Mutating an antibody Fv against co-chaperonin GroES

The target is co-chaperonin GroES: MKIRPLHDRVLVKRQEVESKSAGGIVLTGSAAGKSTRGTVTAVGKGRVLDNGDIKPLDVKVGDVVIFNEGYGAKTEKIDNEELLILTESDILAIVE

The starting Fv, with each chain numbered sequentially: VH: QITLKESGPTLVKPTQTLTLTCTVSGFSLTEYIVHWIRQPPGKALEWLGVILTDGKTYYNAAFMSRLTITKDNSKNQVVLTMNNMDPVDTATYYCARDLNGKGYFEYWGQGTLVTVSS VL: DIQMTQSPSSLSASVGDRVTITCKASQDIFKYVAWYQQKPGKAPKLLIYDASILHTGVPDRFSGSGYGTDFTFTISSLQPEDIATYFCQQRFSRPPTFGQGTKLEIK

This is the structural model for those sequences.
């Protein structure tokens, strides 16, 4: 089953094991400045602006992202995998 | 229509336990989460805690020793219990629905003023 | 806890004026700030979240900007119904915390 998120929504598969980067950035999400990491599996077409134009998302399928899910993002189970349904604004960074 | 309404006593004596009920309408507590926030007279808002869709709770560390939040999904109710009330706990108490779990408060109840005095 | 410091504490302006209120976080909160309007005796109303996104139904004379520690809330052309206290809120870390507010009056 394939799901395409609408507008500025992004599907993310949460990474199971947290780690620190080689540069010392703490990538886990309980302290200030920390977040959860995951892989983007689907992206919406973009945010619809008041004038009807679409602002495309800055993230692409396959990107590894750092995100902040607040008090828990909504999830959907697809092909026995749990995916987070985030908005682009929940994504802090793309790991390159 | 998304609504939240706080109900309960408006006057409480020091050391007593406060119980407030937030009754919600227009959405399901199985899908949306509700926070409790208070505002002492003339002061900034203070976040008290949240109950998630699965019943997990998070509390502000300043209050967590005397604070309990529960809910009944079938009755559309979220209940705040706060033990050992003190005059400094005098405030307007609000319940509020979270914006998609982000930690912003998109819909608020009208608030109920709770006065703690002997 | 992250402290949110607003300025000014109060201000007076005329209908049609551009009004700017600032909020400073005690640490980097990226874009994770909201702005609320609270009229006397009423609950707060969410205007802006994630620094710059207007909540549904909010007039476009309201705007927000900023990243990191310094955030700005602007009313481009003040209307009589905008008399209220405005305050910021961070959601970067628990507990979410609020500014003390800015009382806005119309001359």
């Amino acid at each position: 089953m394939k799901i395409r998120p609408l507008h500025d929504r992004v599907l993310v598969k949460r990474q199971e094991v947290e780690s620190k980067s080689a540069g010392g950035i703490v990538l886990t999400g309980s302290a200030a400045g920390k977040s959860t990491r995951g892989t983007v599996t689907a992206v919406g077409k973009g945010r619809v602006l008041d004038n009807g134009d679409i602002k495309p998302l800055d993230v692409k399928v396959g990107d590894v992202v750092i995100f902040n899910e607040g008090y828990g993002a909504k999830t959907e189970k697809i092909d026995n995998e749990e995916l987070l349904i985030l908005t682009e604004s929940d994504i802090l960074a793309i790991v390159e | 229509q998304i609504t939240l309404k706080e109900s309960g006593p408006t006057l409480v004596k020091p050391t007593q336990t406060l119980t407030l009920t937030c009754t919600v309408s227009g959405f399901s507590l199985t899908e949306y989460i509700v926070h409790w926030i208070r505002q002492p007279p003339g002061k900034a808002l203070e976040w008290l805690g949240v109950i998630l869709t699965d019943g997990k709770t998070y509390y502000n560390a300043a209050f967590m020793s005397r604070l309990t939040i529960t809910k009944d999904n079938s009755k559309n109710q979220v209940v705040l219990t706060m033990n050992n009330m003190d005059p400094v706990d005098t405030a307007t108490y609000y319940c509020a629905r979270d914006l998609n779990g982000k930690g912003y408060f998109e819909y608020w109840g009208q608030g109920t003023l709770v006065t703690v005095s002997s | 806890d992250i402290q949110m410091t607003q300025s000014p504490s109060s201000l007076s302006a005329s209908v049609g004026d551009r009004v700017t209120i600032t909020c400073k976080a005690s640490q980097d909160i990226f874009k994770y700030v909201a702005w609320y309007q609270q009229k006397p005796g009423k609950a707060p109303k969410l205007l802006i979240y994630d620094a710059s996104i207007l909540h549904t139904g909010v007039p476009d004379r309201f705007s927000g900007s900023g990243y990191g520690t310094d955030f700005t809330f602007t009313i481009s052309s003040l209307q009589p119904e905008d008399i209220a206290t405005y305050f910021c809120q961070q959601r970067f870390s628990r507990p979410p915390t609020f500014g003390q507010g800015t009382k806005l009056e119309i001359k």

All structures and binding effects here come from computation, and none has been measured.

1. The first variant is G to N at heavy position 101, in CDR-H3. The starting design has no reliably modelled pose, so the glycine has no contacts to describe. The variant's predicted affinity for the target increases. Heavy N101 rests against target Y71, shares a backbone-to-backbone hydrogen bond with it, and hydrogen bonds to the backbone of target G72. Replacing a flexible glycine probably steadies the loop while adding a polar side chain. This becomes the reference, the best design so far and the base for further mutations.

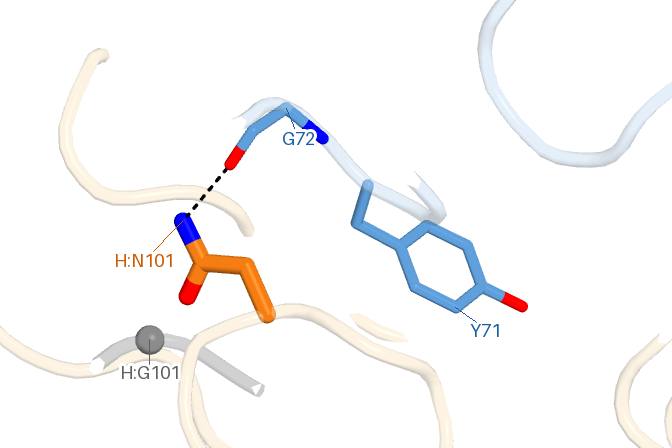
G to N at heavy position 101, with the old side chain in gray, the new one in orange, and target Y71 and G72 in blue. The close-ups each come from a single predicted structure, whose polar contacts are dashed; the text goes by what most predictions agree on, which may be fewer bonds.

2. This variant combines L to R at light position 54 (CDR-L2) with R to K at light position 94 (CDR-L3). The leucine has no consistent target contact, while the old arginine lies against target Y71. Interaction with the target is predicted to be favoured. Light R54 forms a salt bridge with target D50, and light K94 stays against target Y71 while hydrogen bonding to the backbone of target G70. Either could explain the gain, and both are carried forward.

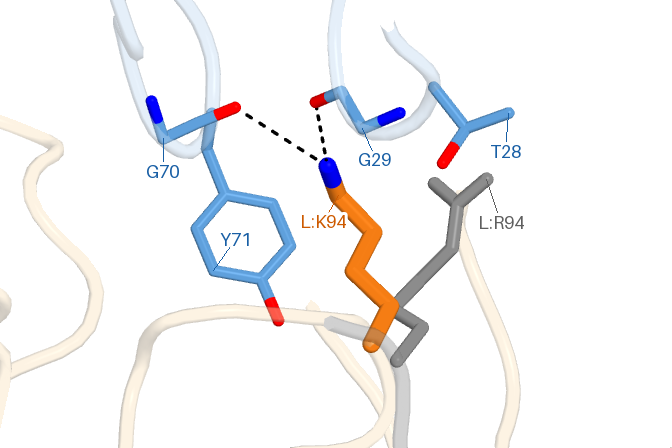
R to K at light position 94, with target T28, G29, G70 and Y71.

3. Next is V to L at heavy position 50, in CDR-H2, where valine touches target Y71. In the prediction, this variant may well bind less tightly than the reference. Leucine still reaches the tyrosine, but heavy I33, L52 and N101 all lose their packing against it. The longer side chain seems to nudge the ring away from its other partners, so valine stays.

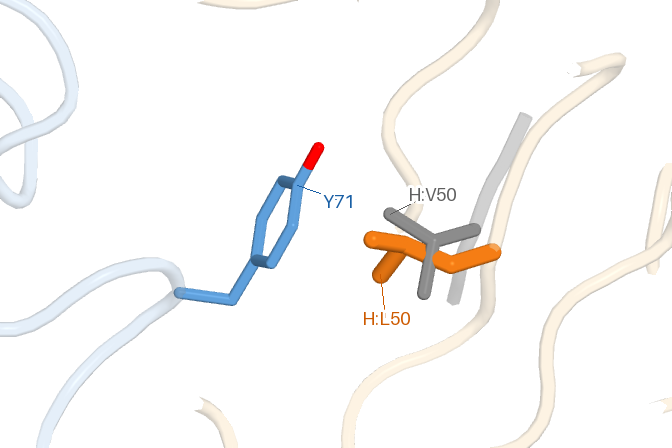
V to L at heavy position 50, beside target Y71.

4. Here CDR-L2 takes S to D at light position 52 and I to R at light position 53. Neither original residue keeps in contact with the target. With these mutations, the complex is expected to form more readily. Light D52 finds no lasting partner, whereas light R53 makes a salt bridge with target D8 and lies against target R47, despite their shared positive charge. The salt bridge plausibly outweighs that repulsion, though neither mutation is tested alone. Both join the reference.

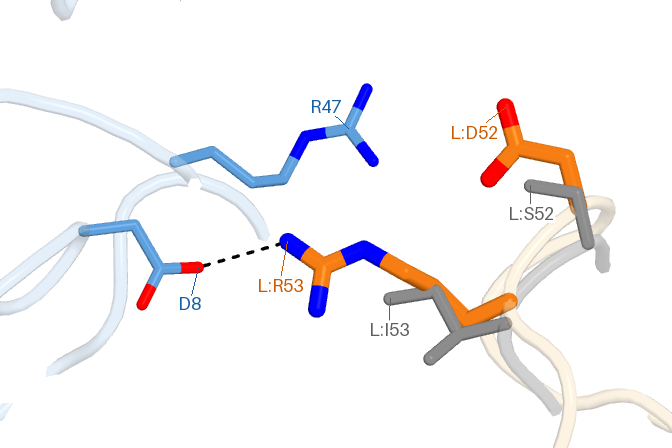
S to D at light position 52 and I to R at light position 53, with target D8 and R47.

5. The mutation is L to I at heavy position 52, a CDR-H2 residue nestled against target Y71. Computed affinity for the target is roughly maintained. Isoleucine, which branches closer to the backbone, only grazes the tyrosine, suggesting that this particular contact can loosen at little cost. The reference keeps leucine.

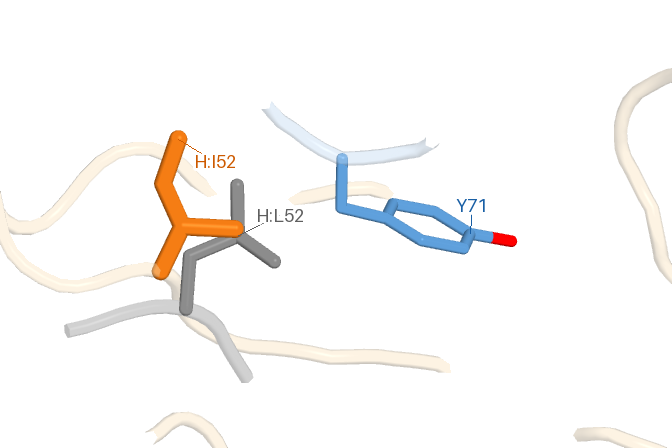
L to I at heavy position 52, beside target Y71.

6. This variant pairs N to Y at heavy position 101 with F to V at light position 30, in CDR-L1. The asparagine engages target Y71 and G72, and the phenylalanine leans on target L92. Interaction is predicted to be disfavoured. Heavy Y101 keeps the backbone bond to target Y71, but now packs against target G72 and K74 and lacks the hydrogen bond to G72. Light V30 still touches target L92. The altered CDR-H3 contacts or valine's smaller hydrophobic surface could be responsible, and neither mutation is kept.

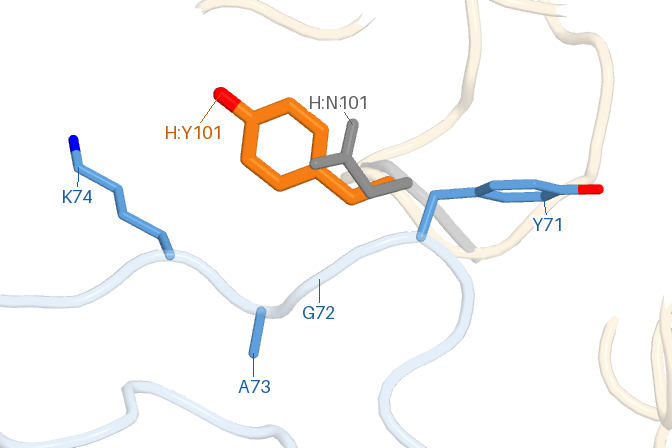
N to Y at heavy position 101, with target Y71, G72, A73 and K74.

7. Now take F to Y at light position 92, in CDR-L3, whose backbone hydrogen bonds to target N68. Taken alone, this variant may well bind as tightly as the reference, according to the prediction. Tyrosine makes the same bond, which makes sense for a main-chain contact that has no need of the added hydroxyl. Phenylalanine stays.

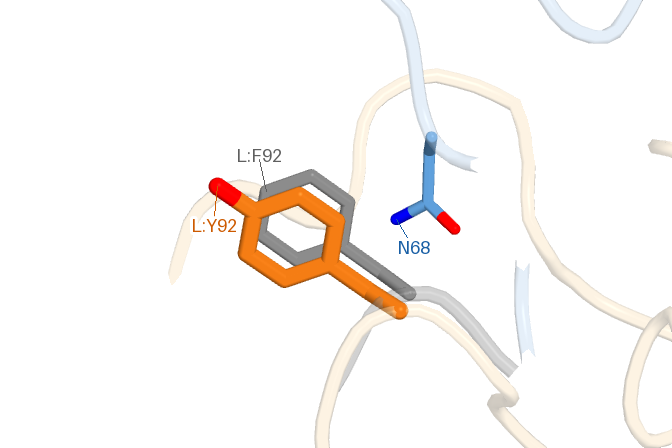
F to Y at light position 92, beside target N68.

8. The mutations are H to Y at heavy position 35 (CDR-H1) and L to S at heavy position 52. Both original residues sit against target Y71. The complex is predicted to form far less readily. Heavy Y35 still touches that tyrosine, but heavy S52 hardly reaches it. Heavy N101 loses both its backbone bond and its packing with target Y71, and light R53 loses its salt bridge to target D8. Enlarging one wall of the pocket while shrinking another may shift the whole pose. The blame cannot be divided, and both are dropped.

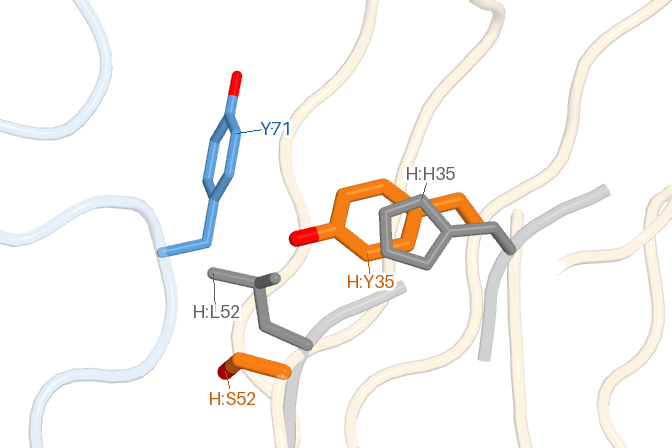
H to Y at heavy position 35 and L to S at heavy position 52, with target Y71.

9. Next comes Y to L at light position 32, in CDR-L1. The tyrosine contacts target N68 and L92 and hydrogen bonds to the backbone of target S89. The variant's modelled affinity increases. Leucine retains only the contact with target N68, and heavy K102 and light D50 lose their hydrogen bonds to target S89. Light D52 gains a salt bridge with target R47, but like charges also approach: light K31 near target R47, and light D50 near target D90. These contacts do not clearly explain the gain, though removing the bulky ring may let the light chain settle differently. Light L32 enters the reference.

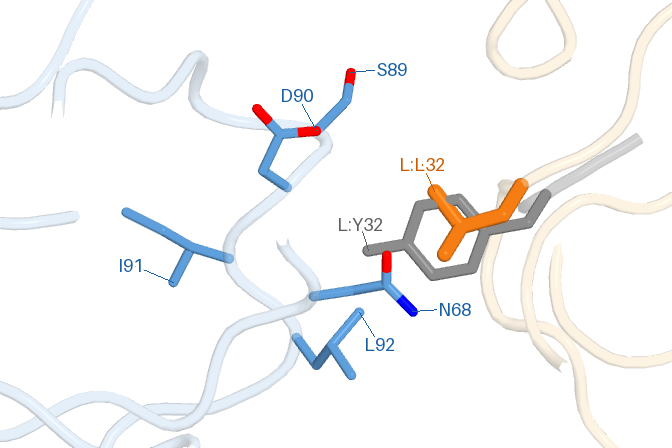
Y to L at light position 32, with target N68, S89, D90, I91 and L92.

10. This variant combines T to H at heavy position 53 (CDR-H2) with L to Y at light position 32. The threonine has no stable target contact, and the leucine touches target N68. Interaction is computed to be disfavoured. Heavy H53 also finds no regular partner. Light Y32 recovers its earlier contacts, heavy K102 and light D50 again hydrogen bond to target S89, and the like-charge pairings from variant 9 disappear, although light D50 no longer packs against target S89. The contacts again explain little. Variant 9 points to the tyrosine as the likelier cause, without clearing the histidine. The reference is unchanged.

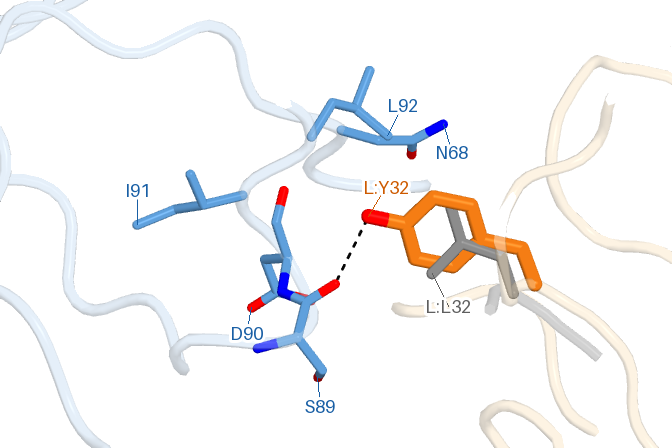
L to Y at light position 32, with target N68, S89, D90, I91 and L92.

11. The mutation is H to Q at light position 55, a CDR-L2 residue without a persistent target contact. On its own, the modelled variant may well bind as tightly as the reference. Glutamine does not engage the target either, so the exchange probably leaves the interface undisturbed. Histidine is retained.

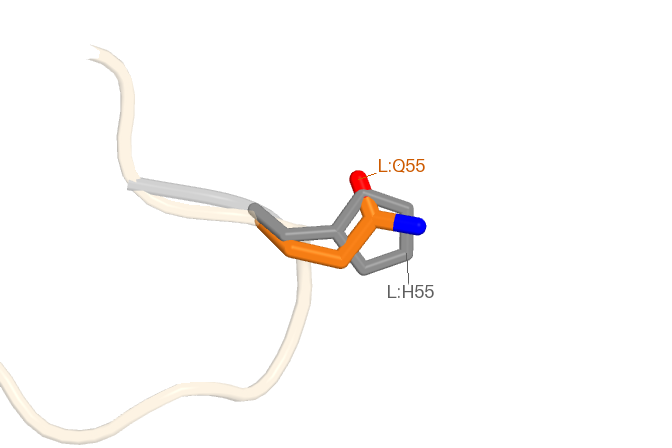
H to Q at light position 55, with no target residue near enough to draw.

12. Here we have V to F at heavy position 50, where valine borders target Y71. The complex is expected to form less readily. Phenylalanine touches the tyrosine, as light P96 now does, but heavy W47 and L52 lose hold of it, and the backbone of heavy E31 loses its hydrogen bond to target K74. As with leucine, extra bulk appears to displace the ring within its pocket. Valine stays.

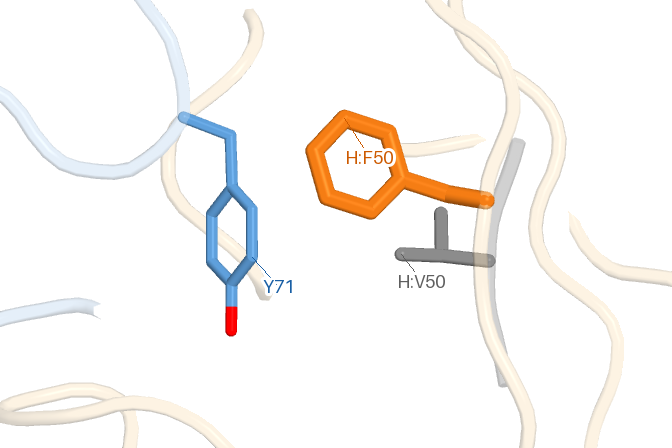
V to F at heavy position 50, beside target Y71.

13. This variant is L to Q at light position 32, where leucine rests on target N68. Predicted affinity is about the same. Glutamine keeps that contact and hydrogen bonds to target N68 and the backbone of target S89. Light R91 moves its hydrogen bond to the backbone of target N68, and light D50 is no longer close to target D90. The cost of stripping water from an amide may cancel the added bonds. Since glutamine matches leucine, tyrosine's drawback looks more like size or shape than polarity. The reference keeps leucine.

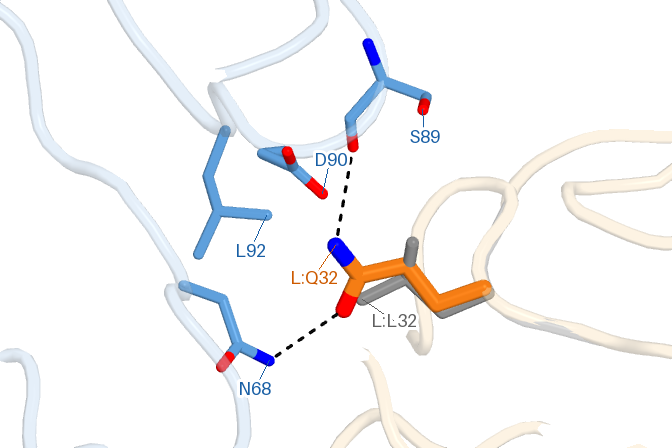
L to Q at light position 32, with target N68, S89, D90 and L92.

14. Next is L to F at heavy position 52, where leucine flanks target Y71. Interaction is predicted to be essentially unaffected. Phenylalanine lies against the tyrosine while heavy Y58 loses contact with it, so one contact may simply replace another. The mutation is not carried forward.

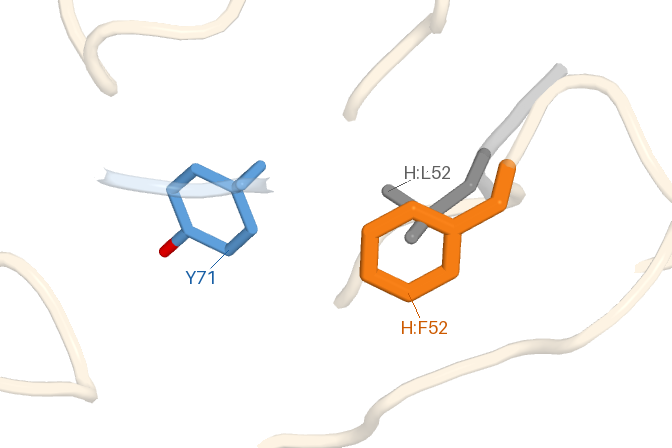
L to F at heavy position 52, beside target Y71.

15. This variant joins D to M at heavy position 98 (CDR-H3) with F to Y at light position 92. The aspartate only brushes target Y71, and the phenylalanine's backbone bonds to target N68. By prediction, the variant may well bind far less tightly than the reference. Heavy M98 presses on target Y71, heavy W47 and L52 lose contact with that ring, and heavy E31 loses its bond to target K74. Light Y92 keeps its backbone bond, and light D50 gains a hydrogen bond to target S89. Because the light mutation is neutral in variant 7, albeit on an earlier reference, methionine crowding the pocket is the likelier cause. Neither is kept.

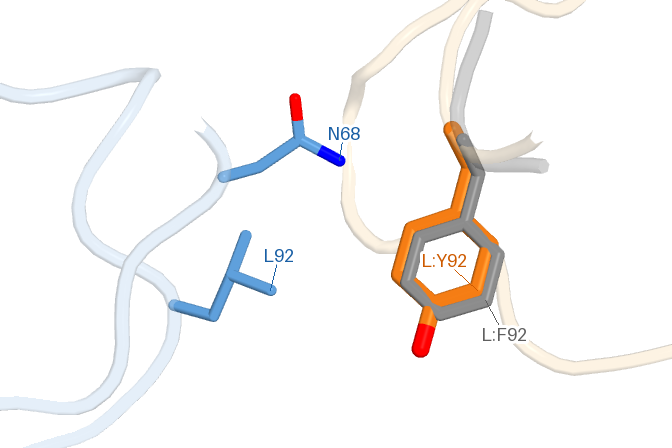
F to Y at light position 92, with target N68 and L92.

The best design overall is variant 9, predicted to bind far better than the start. It carries heavy N101 and light L32, D52, R53, R54 and K94: VH: QITLKESGPTLVKPTQTLTLTCTVSGFSLTEYIVHWIRQPPGKALEWLGVILTDGKTYYNAAFMSRLTITKDNSKNQVVLTMNNMDPVDTATYYCARDLNNKGYFEYWGQGTLVTVSS VL: DIQMTQSPSSLSASVGDRVTITCKASQDIFKLVAWYQQKPGKAPKLLIYDADRRHTGVPDRFSGSGYGTDFTFTISSLQPEDIATYFCQQRFSKPPTFGQGTKLEIK

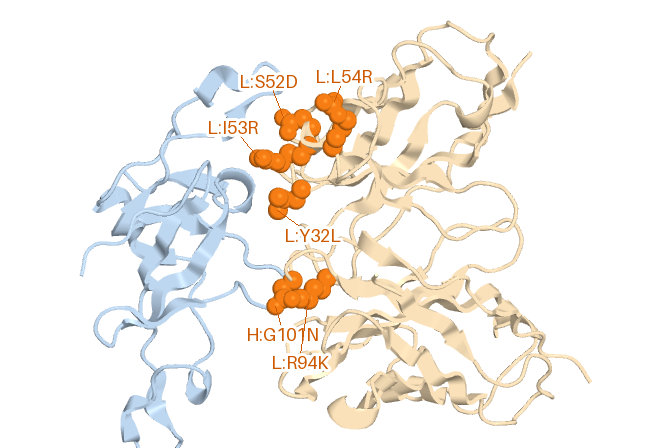
The final complex, with the target in pale blue, the binder in pale orange, and side chains that differ from the start as orange spheres.

The predictions favour a snug pocket around target Y71, built from heavy I33, H35, W47, V50, L52, Y58 and N101 together with light K94. Heavy position 50 does best with compact valine, and heavy 101 with an asparagine that can bond to the target backbone. Heavy 52 accepts the hydrophobic residues L, I and F.

Beyond the pocket, the favoured design pairs opposite charges: light R53 with target D8, light R54 with target D50, light D52 with target R47, and heavy K102 and light R91 with target D90. Light F30 covers hydrophobic target L92, while light position 32, beside target N68, prefers L or Q to Y.

The predictions argue against extra bulk at heavy 50 and, less certainly because the mutations come in pairs, at heavy 35, 98 and 101. They also warn against choosing a residue for its hydrogen bonds alone, so check what each mutation does to its neighbours' contacts.